The target is the bacterial enzyme 2-C-methyl-D-erythritol 2,4-cyclodiphosphate synthase.

Target sequence: MVKGKHDNIKITRKEDLPGETVVGNGFDVHRLVEGRKLILCGVEIPYDLGLFGHSDADVAAHALMDSILGAMGMGDIGRHFPDNDDNYKNADSMKLLASVKEMADYQRIVNVDITIVAEKPKLMNYIDDMETNIAKALDISEDSVNIKATTTEGLGFIGNKEGIAALATCTIIK

Starting binder sequence: SIYDQIIKAFLQFAASVLAKFKEFAEDDDDDDDGDDDDEDDAIEMAYEILAIAAKTFLNVAKNNQ

Predicted structure:
Amino acid sequence: MVKGKHDNIKITRKEDLPGETVVGNGFDVHRLVEGRKLILCGVEIPYDLGLFGHSDADVAAHALMDSILGAMGMGDIGRHFPDNDDNYKNADSMKLLASVKEMADYQRIVNVDITIVAEKPKLMNYIDDMETNIAKALDISEDSVNIKATTTEGLGFIGNKEGIAALATCTIIK
Amino acid sequence: SIYDQIIKAFLQFAASVLAKFKEFAEDDDDDDDGDDDDEDDAIEMAYEILAIAAKTFLNVAKNNQ
């Protein structure tokens, strides 16, 4: 509690206020190219191709960051981590995600839901590690993180193994 | 209401998907003979992604009843 002039005035902390529930969403897509590692939610996945981008191109982490920033009205990842800033070249997206958590100043994340849309590689064996990484970066329960993988059934550039997309939603108490 | 926010989020997401697919298609238009098959494939993929997203937003709505 603060002192002095506020002797008969309660100081209300953020966590004492009725939270506003907000929903954010993010969508991102990156090309698959030779010579890059494939990293999804901080997990390096064995594959011949990886995702192209200025950071480690973790498309699922980027979609999640956009969903958090969007829920909080803070724009998108490009406003906060510009491509022309050498500090973010080859940056670890799990560290960027932790930075978004700190800058967004929300009360708590209720739920995170991520869908990775990829024809190959198969991702089932890596989902638990992905959920652990996301839960750790956001300091939330693994039970609050849900990550799924699906295909486009062979359609378009994802079905042709030319790119991977991710979509994320989050429910946040602001 | 939370229900209004979920609807708004889905509509904003749909706009984002369409915008990104338009950018992706424009980057890939060199020396293509320009037939409708490539554009139709992009539209179909956008609808598939939106169908996946709709399931997600319905689950968010259900969990916040």

All structures and binding effects described here are computed, and none has been measured.

## Round 1

The binder changes Val17 to Leu in helix 1 and Ile49 to Leu in helix 2. The starting design cannot be placed reliably on the target, so neither old residue has known contacts.

The pair is favored by the calculation and becomes the current lead. Leu17 packs against target Phe27, and Leu49 against target Val117 and Ile158. Leucine's shape may suit these hydrophobic patches, though either change could be responsible.

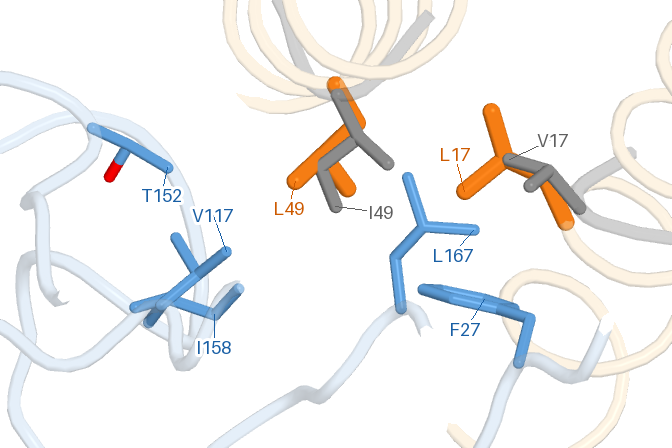
Ile49 to Leu and Val17 to Leu near target Phe27, Val117 and Ile158, with old side chains gray, new ones orange and target residues blue. In every panel, a dashed line is a polar contact in that particular model; some don't hold up in repeat predictions, and the text doesn't count them.

## Round 2

The changes are Asp27 to Leu, Asp28 to Asn and Ile52 to Met. Binder Asp27 forms a salt bridge with target Arg31, the binder's loop residue Asp28 has no steady partner, and Ile52 rests on target Thr115.

Predicted binding is essentially unchanged, and the current lead stays. Met52 also reaches target Val117 and Thr150, but Leu27 and Asn28 only graze the target. The salt bridge and some neighboring helix 2 packing are lost, so gains and losses may cancel.

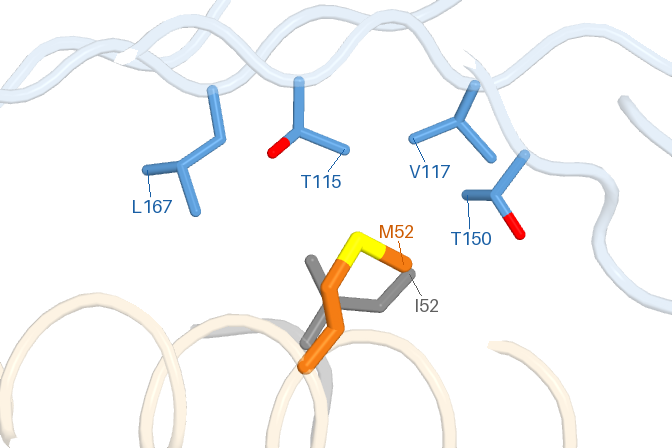
Ile52 to Met beside target Thr115, Val117 and Thr150.

## Round 3

Leu17 changes to Ile and Met45 to Gln. Leu17 touches target Phe27, while Met45, in helix 2, nestles against the target's Thr152 and Leu155 to Ile158.

The variant is expected to be a weaker binder and has no reliable placement. Glutamine may fit this pocket less well than methionine, but the two changes cannot be separated.

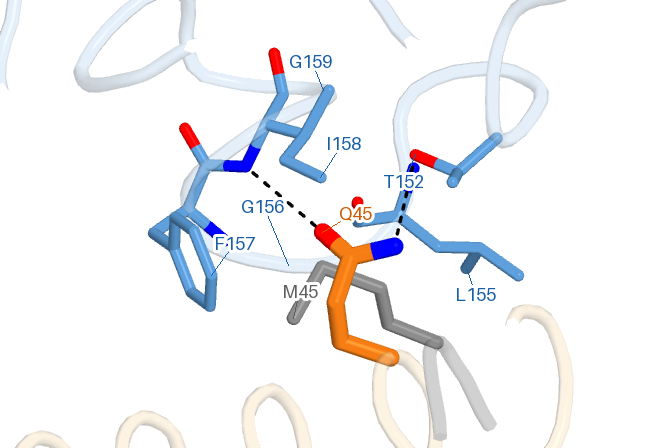
Met45 to Gln among target Thr152, Leu155, Phe157 and Ile158.

## Round 4

This round changes Phe13 to Glu, Asp41 to Glu and Asn64 to Lys. Phe13 lies against target Phe27 and Leu167, Asp41 meets target Leu155, and Asn64 brushes target Thr21 and Thr171.

The result is a large predicted loss, with the binder's position left uncertain. A carboxylate facing two hydrophobic side chains is a plausible cause.

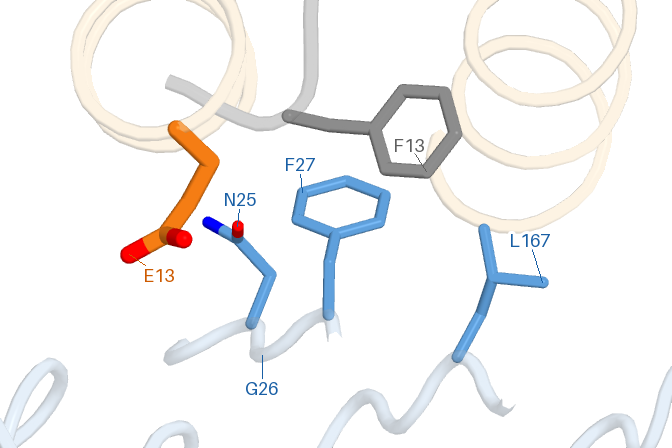
Phe13 to Glu near target Phe27 and Leu167.

## Round 5

The changes are Phe13 to Met, Leu17 to Arg, Glu44 to Leu and Met45 to Ile. The first two old residues share target Phe27, and the other two share target Leu155.

The calculation strongly disfavors the set and settles on no binding mode. Arginine brings charge to a nonpolar contact, and branched isoleucine may not reach as far into the pocket as Met45.

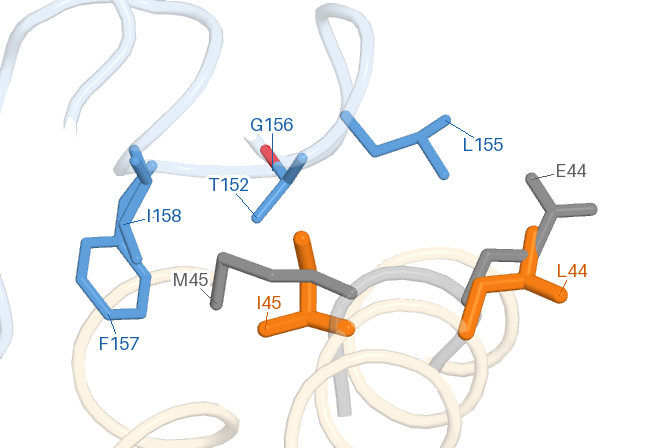
Met45 to Ile and Glu44 to Leu by target Thr152, Leu155 and Phe157.

## Round 6

Gln12 changes to Tyr and Glu44 to Thr. Gln12 hydrogen-bonds to target Asn25, and Glu44 leans on target Leu155.

This is a predicted loss, without a dependable model of the complex. Tyrosine probably cannot reproduce the amide's hydrogen bond, and threonine may be too short to reach the leucine.

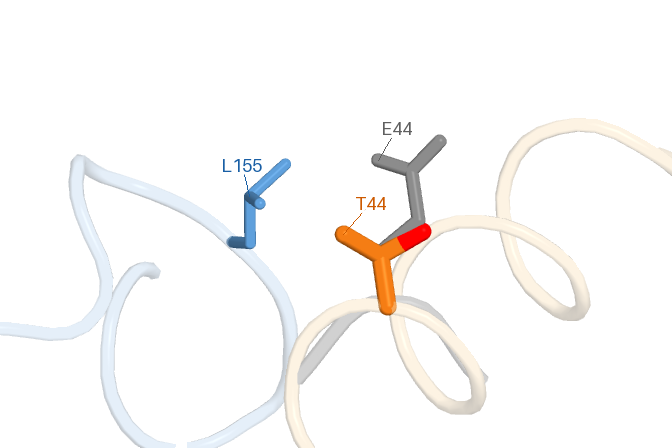
Glu44 to Thr next to target Leu155.

## Round 7

Here the binder changes Phe13 to Trp, Lys20 to Leu and Phe57 to Gln. Phe13 contacts target Phe27 and Leu167. Lys20 lies along target Phe27 and Val29 and pairs with target Asp28, while Phe57 covers target Asn25 and Thr169.

A much weaker binder is expected, and its placement is unresolved. Crowding by tryptophan, loss of the salt bridge and removal of the ring at 57 could each contribute.

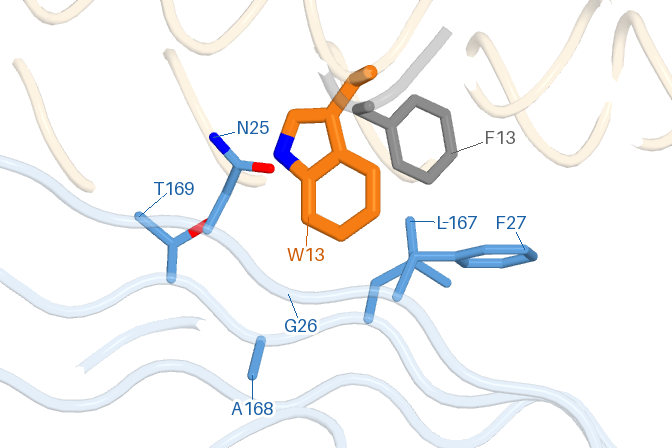
Phe13 to Trp near target Asn25, Phe27 and Leu167.

## Round 8

Phe24 changes to Tyr and Ala53 to Ile. Phe24 sits among target Val29, Arg31 and Phe157, and Ala53 only just reaches target Leu167.

The pair is heavily disfavored by the calculation, which finds no convincing complex. Both changes add bulk, so one or both sites may lack spare room.

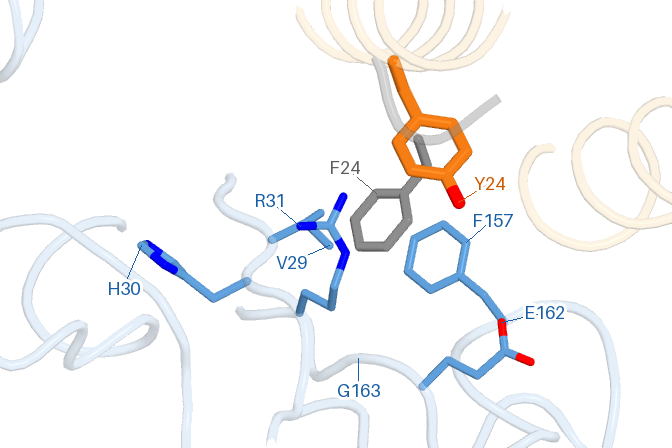
Phe24 to Tyr among target Val29, Arg31 and Phe157.

## Round 9

The changes are Ser16 to Met, Phe24 to Glu and Phe57 to Leu. Ser16 touches target Phe27, Phe24 contacts target Val29, Arg31 and Phe157, and Phe57 contacts target Asn25 and Thr169.

The variant shows a predicted loss and no settled position. Two interface rings disappear together, and the nearby arginine apparently does not make up for that by attracting glutamate.

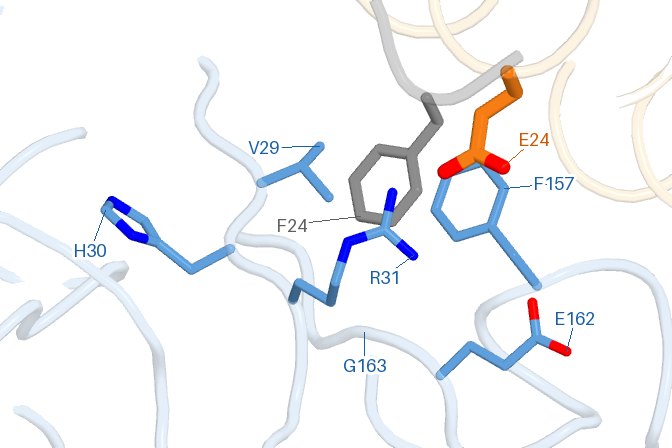
Phe24 to Glu near target Val29, Arg31 and Phe157, with the variant laid onto the earlier design's pose.

## Round 10

Phe13 changes to Ala, Phe24 to Trp and Phe57 to Gln. The old rings rest on target Phe27 and Leu167, on target Val29, Arg31 and Phe157, and on target Asn25 and Thr169, respectively.

The predicted loss is large, and the binder cannot be located with confidence. Tryptophan may overfill its site, but with three rings altered no single change can be blamed.

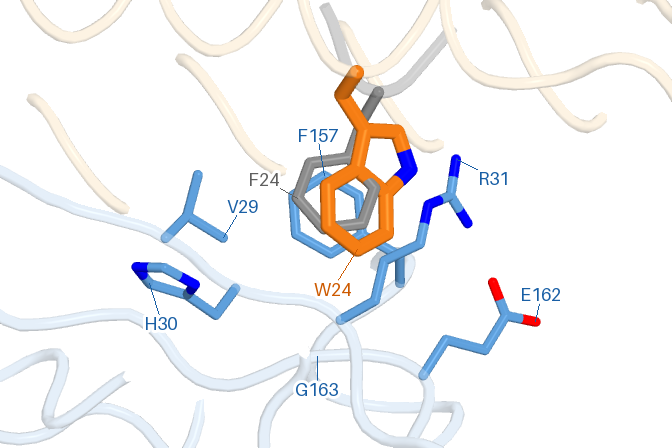
Phe24 to Trp among target Val29, Arg31 and Phe157.

## Round 11

This round changes Gln5 to Lys and Phe24 to Ile. Gln5 hydrogen-bonds to the backbone of target Thr21 and Val23 and touches Val22 between them. Phe24 fills the site by target Phe157.

The calculation disfavors the variant and leaves its placement in doubt. An amide can both donate and accept hydrogen bonds along a strand, whereas lysine only donates. Isoleucine also lacks the ring's flat face.

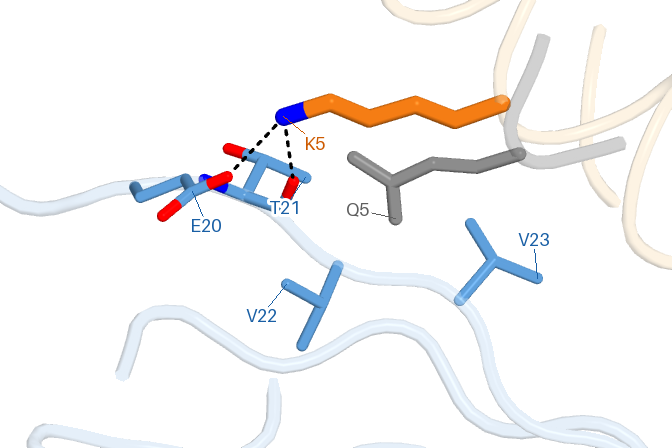
Gln5 to Lys beside target Thr21, Val22 and Val23.

## Round 12

The changes are Lys20 to Gln, Asp27 to Thr, Asp28 to Phe and Met45 to Phe. Lys20 and Asp27 pair with target Asp28 and Arg31, respectively. Binder Asp28 has no lasting contact, and Met45 occupies the pocket by target Thr152.

The expected binding is weaker, with no trustworthy complex. Neither salt bridge can form, and a rigid ring may fit poorly where methionine could bend.

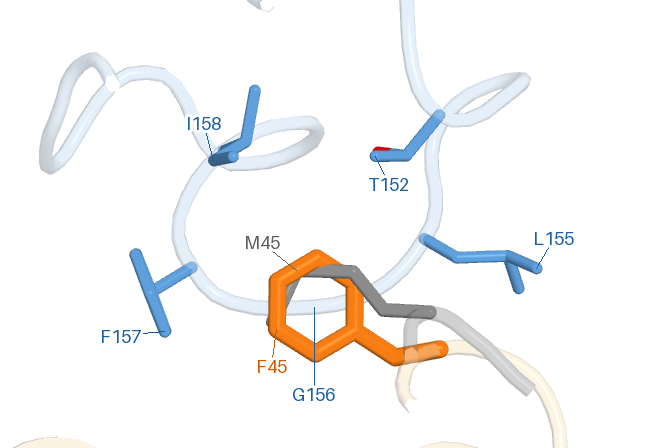
Met45 to Phe among target Thr152, Leu155, Phe157 and Ile158.

## Round 13

In helix 1, Ala9 changes to Asn, Ala15 to Glu and Phe21 to Asn. Ala9 touches target Asn25, Ala15 has no steady partner, and Phe21 packs against target Phe157.

This is a large predicted gain, and the variant becomes the current lead. Asn9 keeps the old contact and hydrogen-bonds to the backbone of target Val23. Glu15 stays off the interface, Asn21 only skims target Phe157, and Phe24 gains contact with target Glu162.

The new backbone bond is a likely contributor, although no change is isolated. The gain comes despite losing Lys20's salt bridge and some packing by Ser16 and Leu49.

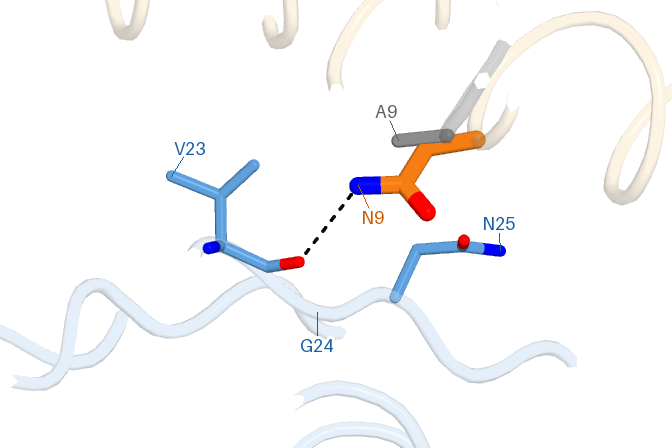
Ala9 to Asn beside target Val23, Gly24 and Asn25.

## Round 14

The changes are Asn9 to Asp, Leu17 to Tyr, Phe24 to Glu and Asp41 to Lys. Asn9 bonds to the target Val23 backbone, and the others touch target Phe27, the site by target Phe157, and target Leu155, respectively.

The variant is expected to bind far more weakly and has no clear position. Aspartate lacks asparagine's hydrogen-bond donor, and Glu24 would put negative charge near target Glu162, so either could matter.

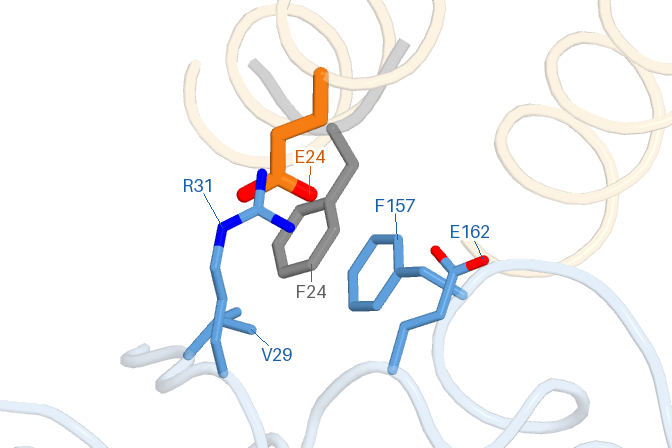
Phe24 to Glu near target Val29, Arg31, Phe157 and Glu162, with the variant laid onto the earlier design's pose.

## Round 15

In helix 2, Leu49 changes to Tyr, Val60 to Ile and Asn64 to Leu. Leu49 meets target Val117, Val60 meets target Val23, and Asn64 grazes target Thr21 and Thr171.

The calculation strongly disfavors these changes and cannot place the binder reliably. Tyrosine is the biggest increase in size and may push the helix off the target's sheet.

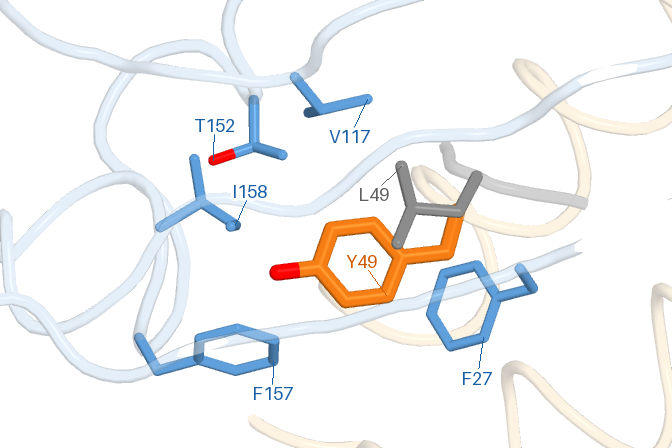
Leu49 to Tyr near target Phe27, Val117 and Ile158.

## Round 16

Ser16 changes to Asp, Lys20 to Arg and Phe24 to Glu. Ser16 brushes target Phe27, Lys20 lies on target Phe27 and Val29, and Phe24 contacts target Val29, Arg31, Phe157 and Glu162.

The outcome is a predicted loss, though the binder keeps a defined position. Asp16 and Glu24 make no steady contacts, Arg20 hardly reaches its partners, and Asp27 loses its salt bridge to target Arg31. This end of helix 1 seems to loosen, and extra packing by Ile2 and Ile52 does not compensate.

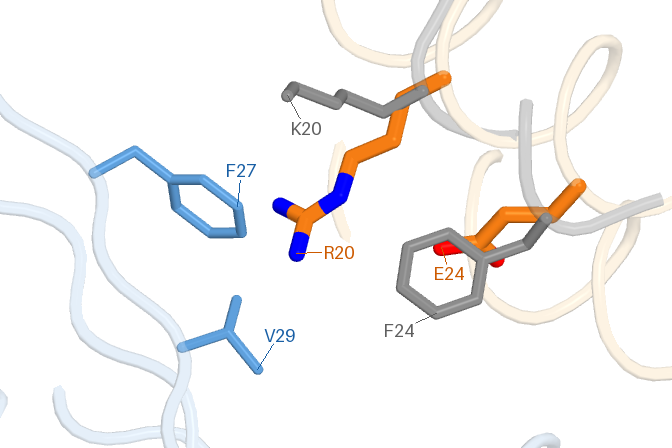
Phe24 to Glu and Lys20 to Arg near target Phe27 and Val29, with the old binder laid onto the new pose.

## Round 17

The changes are Phe13 to Ala, Leu17 to Ile, Asp41 to Lys and Met45 to Glu. Phe13 contacts target Phe27 and Leu167, Leu17 target Phe27, and Asp41 target Leu155. Met45 fills the pocket between target Thr152 and Ile158.

The set is expected to make a stronger binder and becomes the current lead. Glu45 keeps methionine's packing while hydrogen-bonding to target Thr152 and the backbone of Phe157, Ile158 and Gly159. Ile17 and Lys41 keep their partners, Ala13 touches the target only lightly, and Asn9 adds a bond to the target Asn25 backbone.

Backbone NH groups at the start of a helix suit a carboxylate, which probably explains the gain. The other three changes each appeared in a disfavored variant, so their own value is unclear.

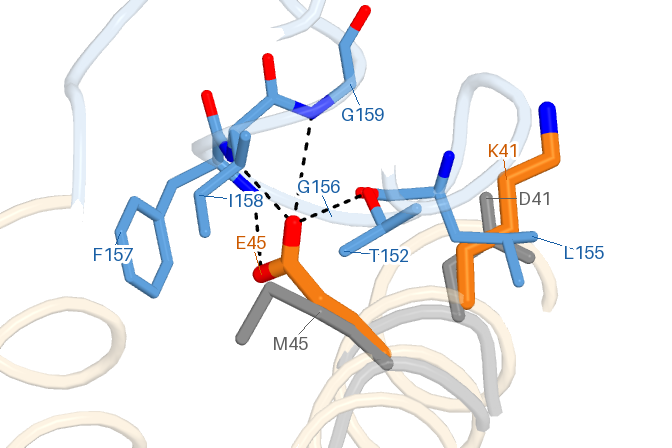
Met45 to Glu and Asp41 to Lys by target Thr152, Leu155, Phe157, Ile158 and Gly159.

## Round 18

Leu18 changes to Arg in helix 1 and Asn59 to Arg in helix 2. Neither old residue steadily contacts the target.

A large predicted loss follows, and the placement becomes uncertain. Interface contacts do not explain it, though Leu18 might support the binder's own fold.

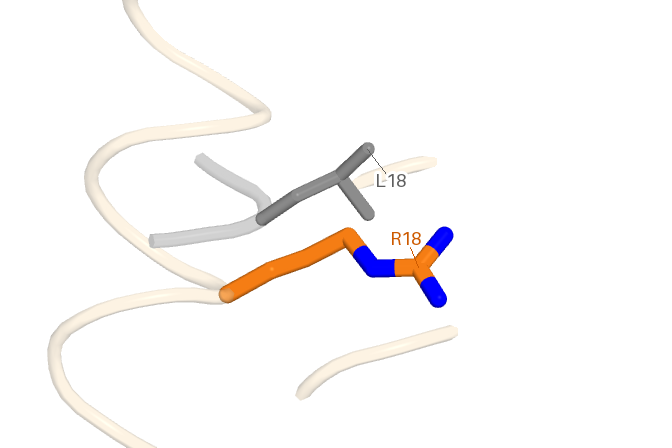
Leu18 to Arg, with the variant laid onto the earlier design's pose and no target residue close enough to be drawn.

## Round 19

Ala13 changes to Ser and Glu45 to Gln. Ala13 lightly touches target Asn25 and Leu167, while Glu45 bonds to target Thr152 and the backbone of Phe157 to Gly159.

The pair is strongly disfavored by the calculation and yields no reliable complex. Glutamine swaps an accepting oxygen for a donor and removes the charge, probably spoiling the backbone bonds. Serine's polarity may also contribute.

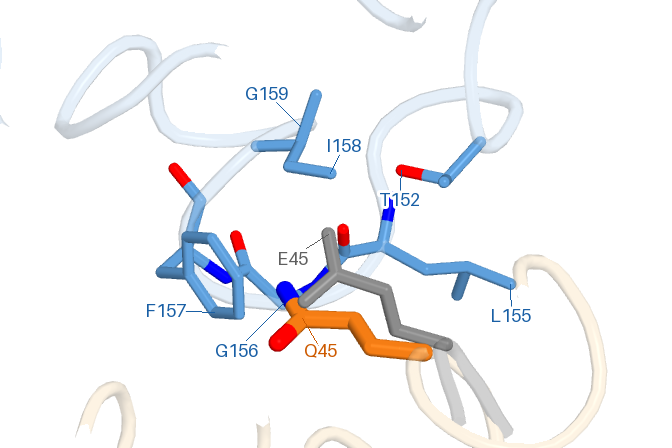
Glu45 to Gln near target Thr152, Phe157, Ile158 and Gly159, with the variant laid onto the earlier design's pose.

## The final design and what the target wants

The best design comes from round 17 and keeps Leu49 from round 1 and Asn9, Glu15 and Asn21 from round 13. It is expected to be a much stronger binder than the start, with a confidently modelled interface.

Final binder sequence: SIYDQIIKNFLQAAESILAKNKEFAEDDDDDDDGDDDDEDKAIEEAYELLAIAAKTFLNVAKNNQ

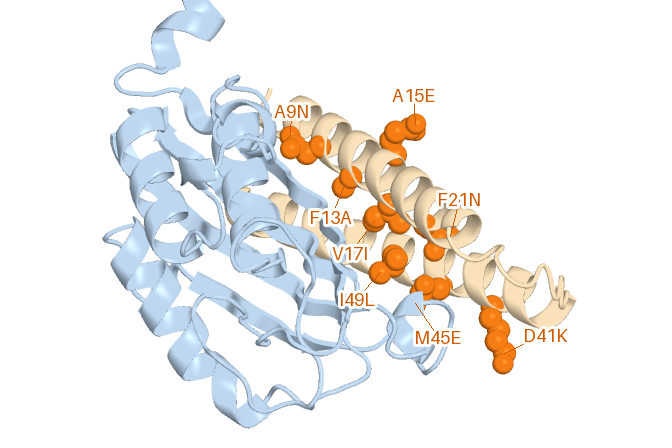
The whole final complex, with the target pale blue, the binder pale orange and side chains that differ from the start as orange spheres.

The predictions favor polar anchors in two places. Binder amides at 5, 9 and 12 hydrogen-bond along the target strand from Thr21 to Asn25. A glutamate at 45 meets target Thr152 and the backbone of Phe157 to Gly159, where methionine is workable but every variant with glutamine, isoleucine or phenylalanine is disfavored.

Between the anchors, the predictions favor closely fitted packing: leucine or isoleucine at 17 and lysine at 20 on target Phe27, phenylalanine at 24 by target Val29 and Phe157, leucine at 49 on target Val117 and Ile158, and phenylalanine at 57 over target Asn25 and Thr169. Position 13 can be phenylalanine or alanine, and Asp27's salt bridge to target Arg31 appears dispensable when other contacts compensate.

The predictions argue against replacing Phe24 or Phe57, adding bulk at 49 or 53, putting polar residues at 13 or 17, and assuming that positions away from the interface are free to change. Every round combines changes, so these preferences are inferences from groups of changes.